Target, a SinR family protein from Jiangella: MAMMLVSYDAHTPGHSYDHLLDALEGFGAYWHCLDSTWLVETRMSITQVRDSLWLHMHPDDELLVVDVTGAPASWVGFTRECGDWLRDNLDRPGQT

Starting design, a 69-residue minibinder: PTPEEWREIEEYAQRVADELREAGLGEEQIGMWATANISSMNRMTPEQREHYKVRVDAMVERYRREAQQ

In silico complex, binder last:
Amino acid sequence: MAMMLVSYDAHTPGHSYDHLLDALEGFGAYWHCLDSTWLVETRMSITQVRDSLWLHMHPDDELLVVDVTGAPASWVGFTRECGDWLRDNLDRPGQT
Amino acid sequence: PTPEEWREIEEYAQRVADELREAGLGEEQIGMWATANISSMNRMTPEQREHYKVRVDAMVERYRREAQQ
Repeated sequence: MAMMLVSYDAHTPGHSYDHLLDALEGFGAYWHCLDSTWLVETRMSITQVRDSLWLHMHPDDELLVVDVTGAPASWVGFTRECGDWLRDNLDRPGQT
Repeated sequence: PTPEEWREIEEYAQRVADELREAGLGEEQIGMWATANISSMNRMTPEQREHYKVRVDAMVERYRREAQQ
């Protein structure tokens, strides 16, 4: 299992992104508490994650996928539900 | 989708799975692709499915070329 940070600029006029959102939600465990940034847990390789999402995007869009498994994380300003997910699923500095 | 559309979606997903296997992907990754393709196409109109397949076919062809090098 790997944790992938997915971030995109997907705002091409006239293009529907419903299928992109469906694909991101289809990873099973996911977090979407930022407008265009998700965390998804998957056994897909990073290139499979990139390619499976890009299939639903416009050529003028931008997509970044980063494997953040085990990376230190820090956050502020989220709702309790959003922050609780991060606490439960991400490594944090000083929690070891 | 109608029963006939469902059959066509599953048949396409199986063809892609077979091509990815020939390109050297492992069975776990192939299964994830099959699930993703079926789920995506099930939520599309017939026109959207045809556009999606064109893009999937291009991706598969790229993977097959890389496997032959």

The site centres on the target helix carrying Gln48, Asp51, Ser52, Leu55 and His56, flanked by target Arg43 and Met44 in a loop and by target His19 and Asp22. Binder helices 2 and 3 cover it. All structures and outcomes here are computed, by modelling each complex and assessing its interface, rather than measured. Each mutant carries replacements in the binder and is built on, and compared with, the best design so far, called the incumbent.

The first mutant pairs Trp6Arg with Gln29Ala. Binder Trp6 in helix 1 has no steady target contact, while Gln29 in helix 2 packs against and hydrogen-bonds to target Gln48. This mutant is predicted to bind far worse. No reliable pose emerges, and the lost hydrogen bonds are only one possible cause.

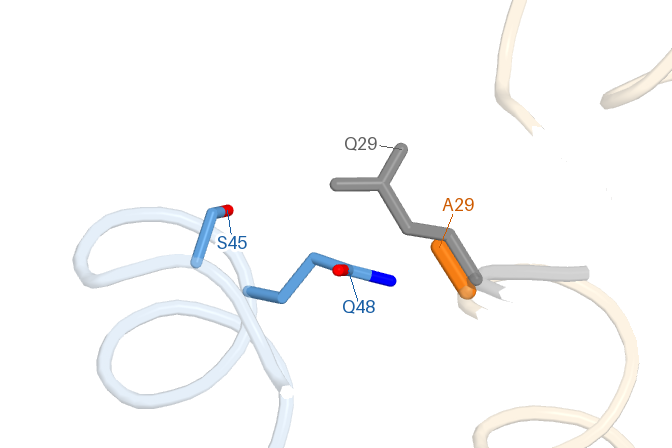
Gln29Ala on the incumbent's pose near target Ser45 and Gln48, with the old side chain gray, the new one orange and target residues blue. These views use one predicted model apiece and draw its polar contacts as dashes; a bond that most other predictions lack is treated as absent in the text.

Trp33Ile comes with His51Ala. Binder Trp33 in helix 2 spreads over target Gln48, Asp51, Ser52 and Leu55, whereas binder His51 in helix 3 lacks a lasting contact. The prediction is a large regression from the incumbent. The binder's placement is uncertain, perhaps because isoleucine cannot fill the ring's space in this arrangement.

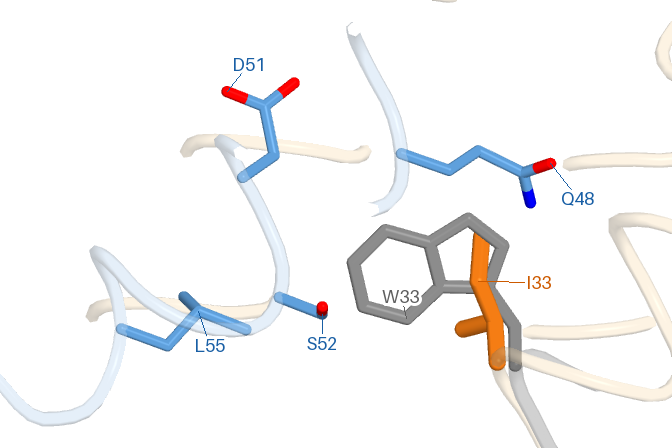
Trp33Ile on the incumbent's pose, with target Gln48, Asp51, Ser52 and Leu55.

Gln29Ala with Ile38Met removes the amide that meets target Gln48 and alters a helix 2 position outside the interface. Computed binding is much weaker. Without a dependable pose, the two effects cannot be separated.

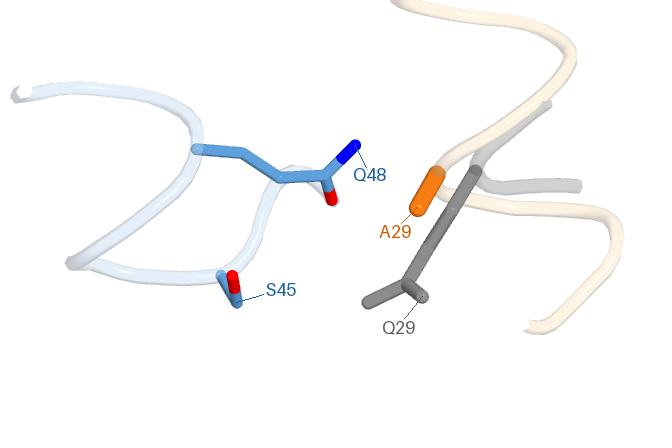
Gln29Ala on the incumbent's pose, beside target Ser45 and Gln48.

Arg43Asn and Met44Ser shorten an arginine that forms a salt bridge with target Asp22 and a loop methionine resting on target His19. The modelled complex seems far more loosely bound. Its geometry is unresolved, but short polar side chains may fail to reach these partners.

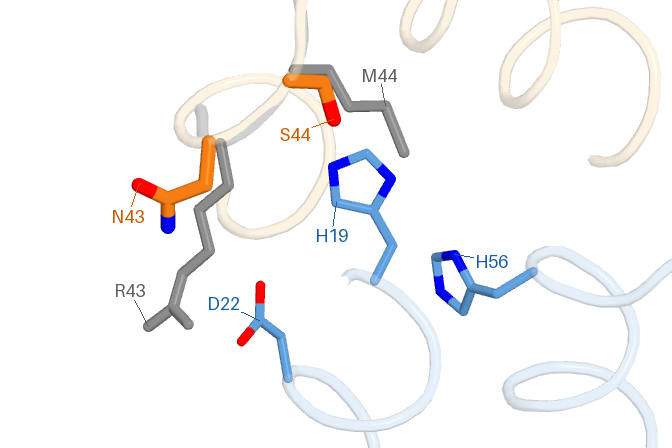
Arg43Asn and Met44Ser on the incumbent's pose, with target His19, Asp22 and His56.

Gln29Ala with Ile38Leu trims the partner of target Gln48 and puts leucine at a noncontacting position. Predicted binding falls sharply. Binder Ala29 now touches target Met44, and binder Leu25 reaches target Gln48 while binder Trp33 leaves it. Binder Glu28 trades its salt bridge with target Arg43 for hydrogen bonds to that residue's backbone and target Thr42. The new contacts apparently do not repay the losses.

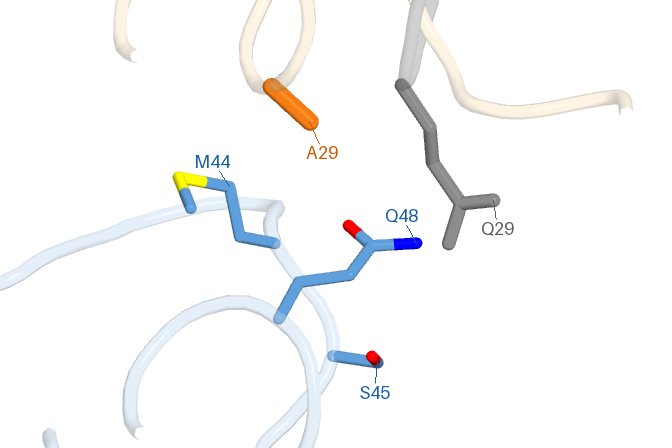
Gln29Ala with target Met44, Ser45 and Gln48.

Gln29Ala and Met32Tyr change the helix 2 residues lying against target Gln48 and against target Arg43 and Met44, respectively. The pair is modelled as strongly affinity-reducing. No trustworthy pose results, and a rigid ring may fit less readily than flexible methionine.

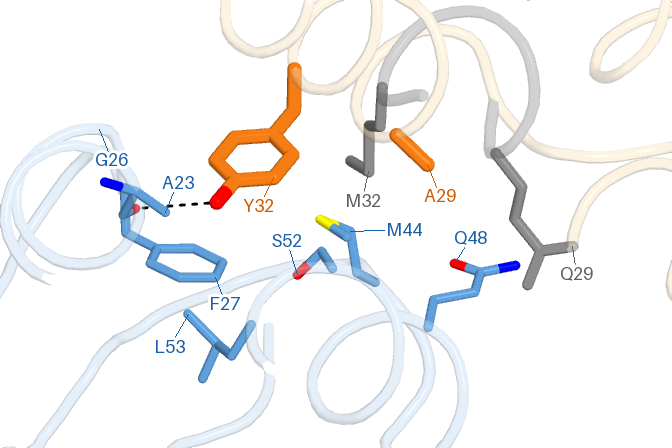
Met32Tyr and Gln29Ala among target residues including Phe27, Met44, Gln48 and Ser52.

Trp33Ile with Gln48Arg replaces the ring covering the target's central helix and a helix 3 glutamine that only grazes target His19. The binder is expected to bind far worse. It cannot be placed with confidence, and lost ring packing may again contribute.

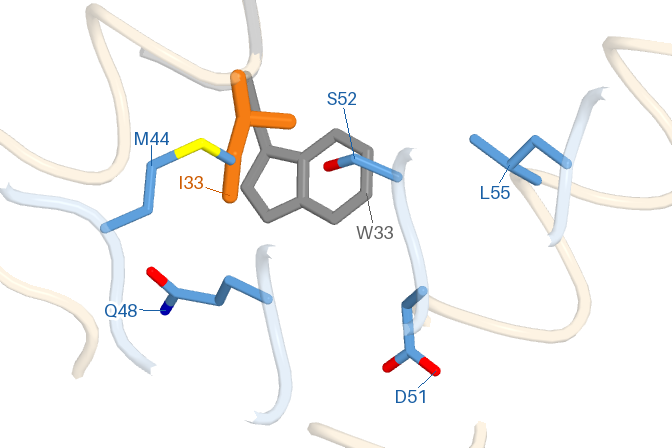
Trp33Ile with target Met44, Gln48, Asp51, Ser52 and Leu55.

Glu28Asp shortens the acid paired with target Arg43, and Met59Tyr enlarges a helix 3 residue resting on target Leu55. The computed result is a major step back from the incumbent. The pose is uncertain, leaving both reduced reach and crowding as possible reasons.

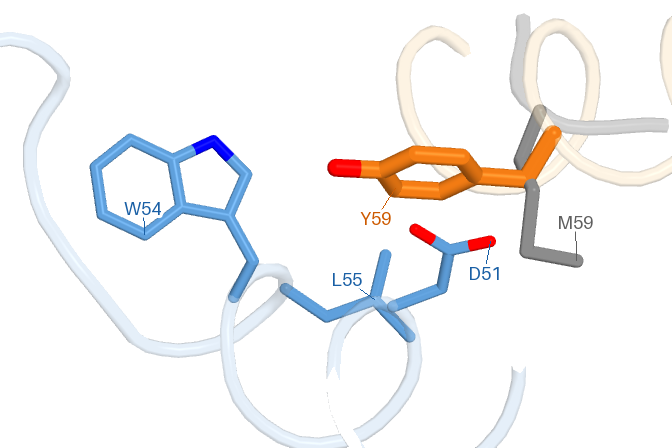
Met59Tyr with target Asp51, Trp54 and Leu55.

Leu25Tyr accompanies Arg55Met. Binder Leu25, in a loop, has no stable contact, while binder Arg55 hydrogen-bonds to the backbone of target Trp54, Leu55 and Met57. Predicted binding is far weaker. No clear pose forms, plausibly because a methionine side chain cannot donate those bonds.

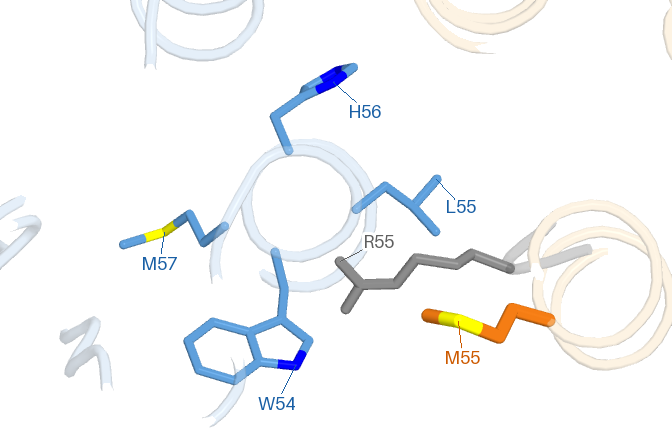
Arg55Met with target Trp54, Leu55, His56 and Met57.

Arg43Leu removes the charge facing target Asp22, and Tyr52Phe takes the hydroxyl from a helix 3 ring lying on target Leu55 and His56. The predicted complex seems much looser. Its arrangement is unsettled, and either missing polar group could matter.

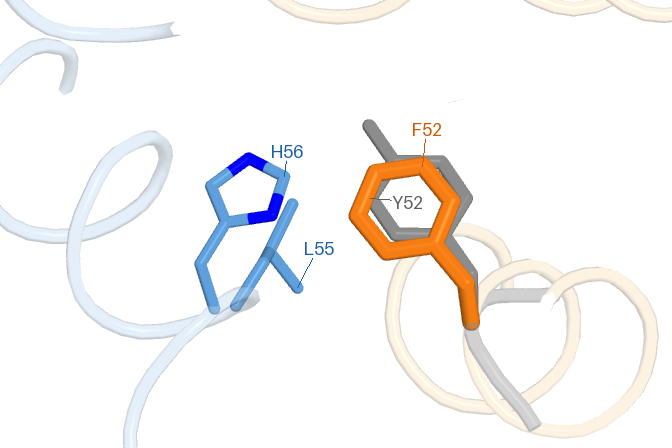
Tyr52Phe with target Leu55 and His56.

Gln29Ala with Thr45Ser removes the side chain bonded to target Gln48 and trims a loop residue without steady contacts. Modelled binding drops steeply, and no dependable pose appears. The mildness of the loop replacement casts suspicion on Gln29Ala in this background, without isolating it.

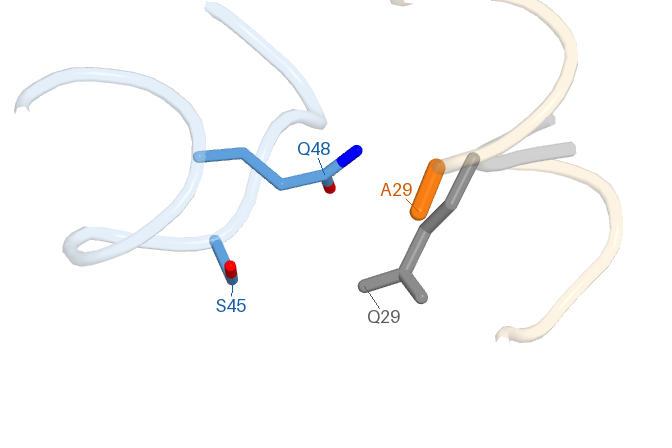
Gln29Ala overlaid on the incumbent's pose, near target Ser45 and Gln48.

Arg43Ala and Tyr52Asp replace the salt-bridge partner of target Asp22 and the ring against target Leu55 and His56. Together they greatly reduce predicted affinity. The pose is unreliable, though a carboxylate would probably be a poor neighbour for leucine.

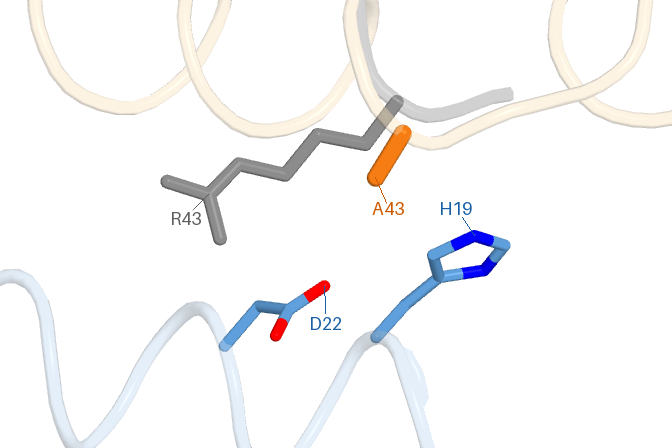
Arg43Ala on the incumbent's pose, with target His19 and Asp22.

Glu28Lys reverses the charge paired with target Arg43, while Tyr52Leu shrinks the residue on target Leu55 and His56. The mutant is predicted to bind much worse. It finds no convincing placement, possibly through charge repulsion, reduced packing or both.

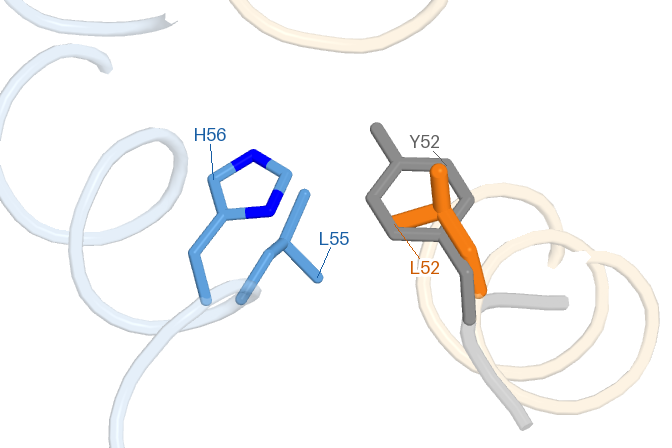
Tyr52Leu with target Leu55 and His56.

Met44Ala comes with Arg62Glu. Binder Met44 leans on target His19, and binder Arg62 in helix 3 forms a salt bridge with target Asp51 close to target Arg50. The model shows a large regression. No pose is secure, but repulsion from target Asp51 might outweigh any attraction to Arg50.

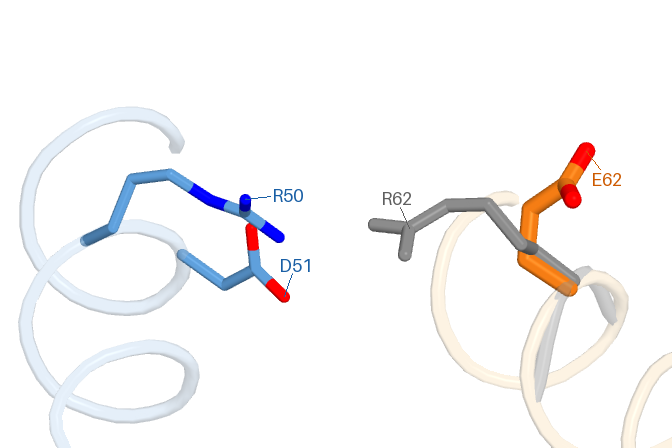
Arg62Glu on the incumbent's pose, with target Arg50 and Asp51.

Gln29Ala and Trp33Ile shrink two residues a helical turn apart, both touching target Gln48, with the tryptophan also covering target Asp51, Ser52 and Leu55. Predicted binding is far stronger, and this mutant becomes the incumbent. The pose shifts, setting binder Ala29 against target Met44 and Gln48, and binder Ile33 against target Ser52 and Leu55. Binder Leu25, Glu28 and Met32 gain packing with target Gln48, Met44 and Phe27, respectively, while the salt bridge to target Arg43 disappears. Both replacements fare badly with other partners, suggesting that the two side chains must shrink together for helix 2 to settle differently.

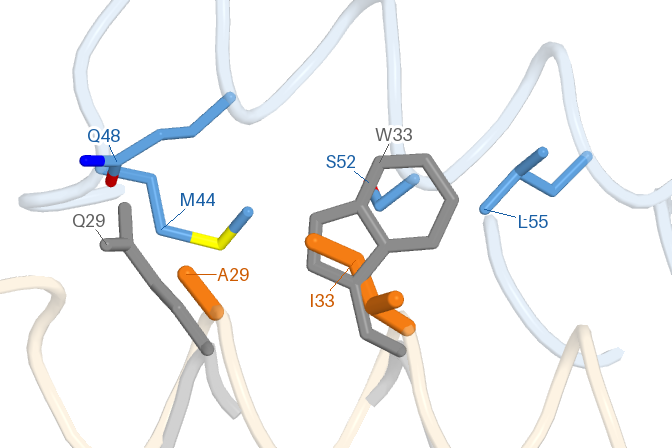
Trp33Ile and Gln29Ala, with the old binder laid onto the new pose beside target Met44, Gln48, Ser52 and Leu55.

Glu28Met and Ala29Asp alter two residues resting on target Met44, the alanine also touching target Gln48. The modelled complex seems far less tightly bound. It has no well-defined pose, perhaps because aspartate brings bulk and charge into a snug contact.

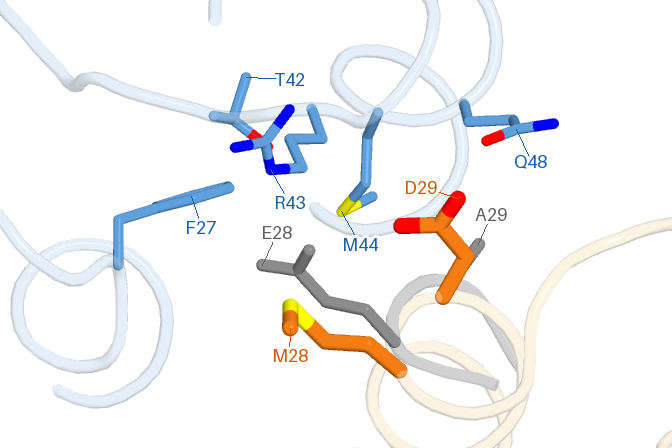
Ala29Asp and Glu28Met on the incumbent's pose, with target Phe27, Thr42, Arg43, Met44 and Gln48.

Leu25Phe is paired with Arg43Tyr. Binder Leu25 lies against target Gln48, and binder Arg43 now forms a salt bridge with target Asp18 and hydrogen bonds with target Ser16 and His19. Computed binding falls a long way. The phenylalanine keeps the leucine's contact, but the tyrosine retains only packing against target His19, and binder Arg55 loses its hold on target Met57 and Pro59. The missing polar interactions are a likely cause.

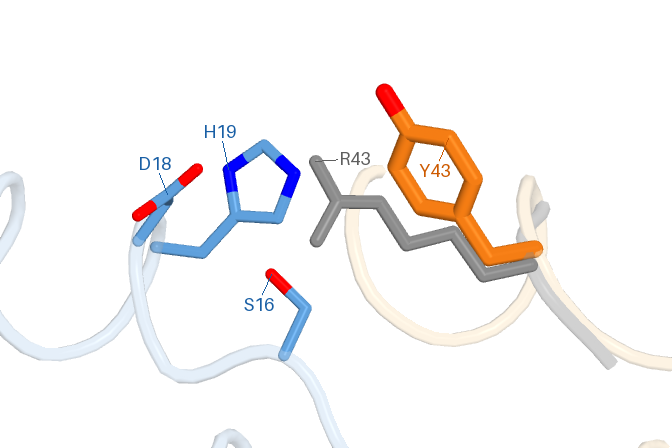
Arg43Tyr with target Ser16, Asp18 and His19.

Asn37Ile and His51Ala change a helix 2 residue that just brushes target Leu55 and a helix 3 residue with no steady contact. The pair is predicted to enhance affinity, and both are carried into the new incumbent. Binder Ile37 still only brushes target Leu55 and binder Ala51 gains no partner, so the contacts do not explain the improvement.

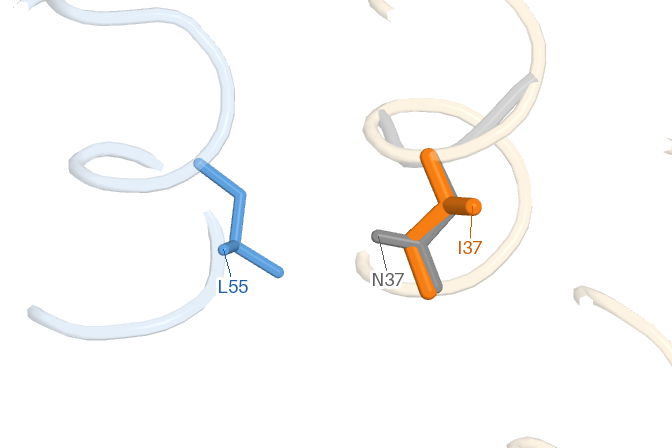
Asn37Ile with target Leu55.

Met32His comes with Tyr52Leu. Binder Met32 nestles against target Phe27, Met44 and Ser52, while binder Tyr52 rests on target Leu55 and hydrogen-bonds to its backbone. The mutant is expected to bind worse. The histidine loses target Ser52, and the leucine scarcely reaches target Leu55. Binder Ile33 also leaves that residue, and binder Arg55 loses its backbone bonds to target Trp54 and Met57. This loosening probably outweighs new hydrogen bonds from binder Glu28 to target Thr42 and Arg43.

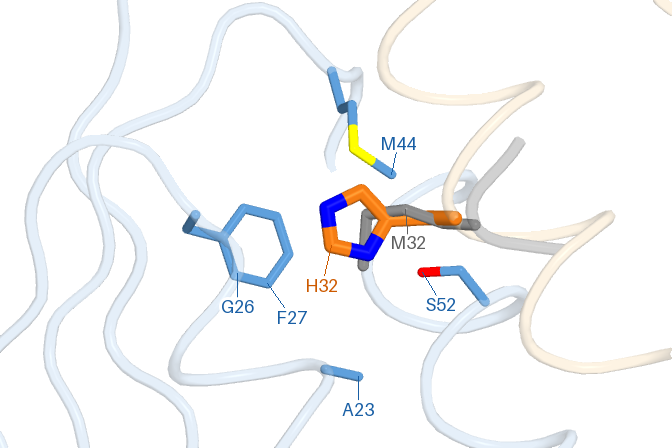
Met32His with target Ala23, Gly26, Phe27, Met44 and Ser52.

The best design overall carries Gln29Ala, Trp33Ile, Asn37Ile and His51Ala, and is predicted to bind far better than the start, with a confidently modelled interface.

Its sequence: PTPEEWREIEEYAQRVADELREAGLGEEAIGMIATAIISSMNRMTPEQREAYKVRVDAMVERYRREAQQ

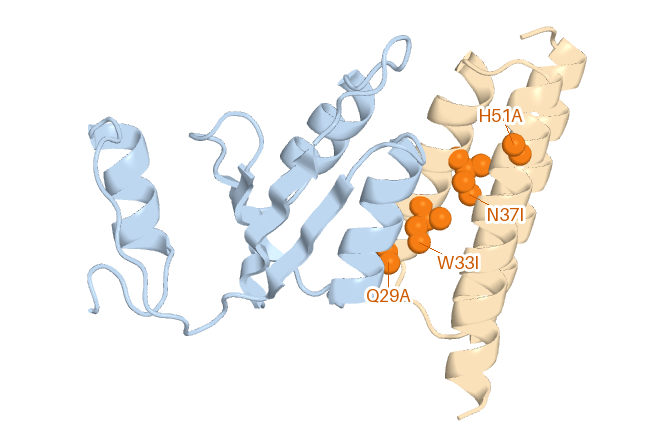
The whole final complex, with the target pale blue, the binder pale orange and side chains that differ from the start as orange spheres.

Against this target, the predictions favor a compact, nonpolar face on binder helix 2. Ala29 and Ile33, introduced together, cover target Met44, Gln48, Ser52 and Leu55, with flexible binder Met32 reaching target Phe27. Target Leu55 is the hub, also met by binder Ala36, Tyr52 and Met59. Binder Ile37 and Ala51 are favored as a pair, for unclear reasons.

Around that core, the favored side chains are polar and mostly long. Binder Arg43 engages target Asp18 and His19, binder Tyr52 and Arg55 bond to the target backbone around Trp54, Leu55 and Met57, and binder Arg62 and Tyr63 hold target Asp51. The predictions argue against shrinking only one of binder positions 29 and 33, putting charge at 29 or a ring at 32 or 59, and giving up Tyr52 or the interface arginines. Because every mutant carries two replacements, these preferences for individual positions remain inferences.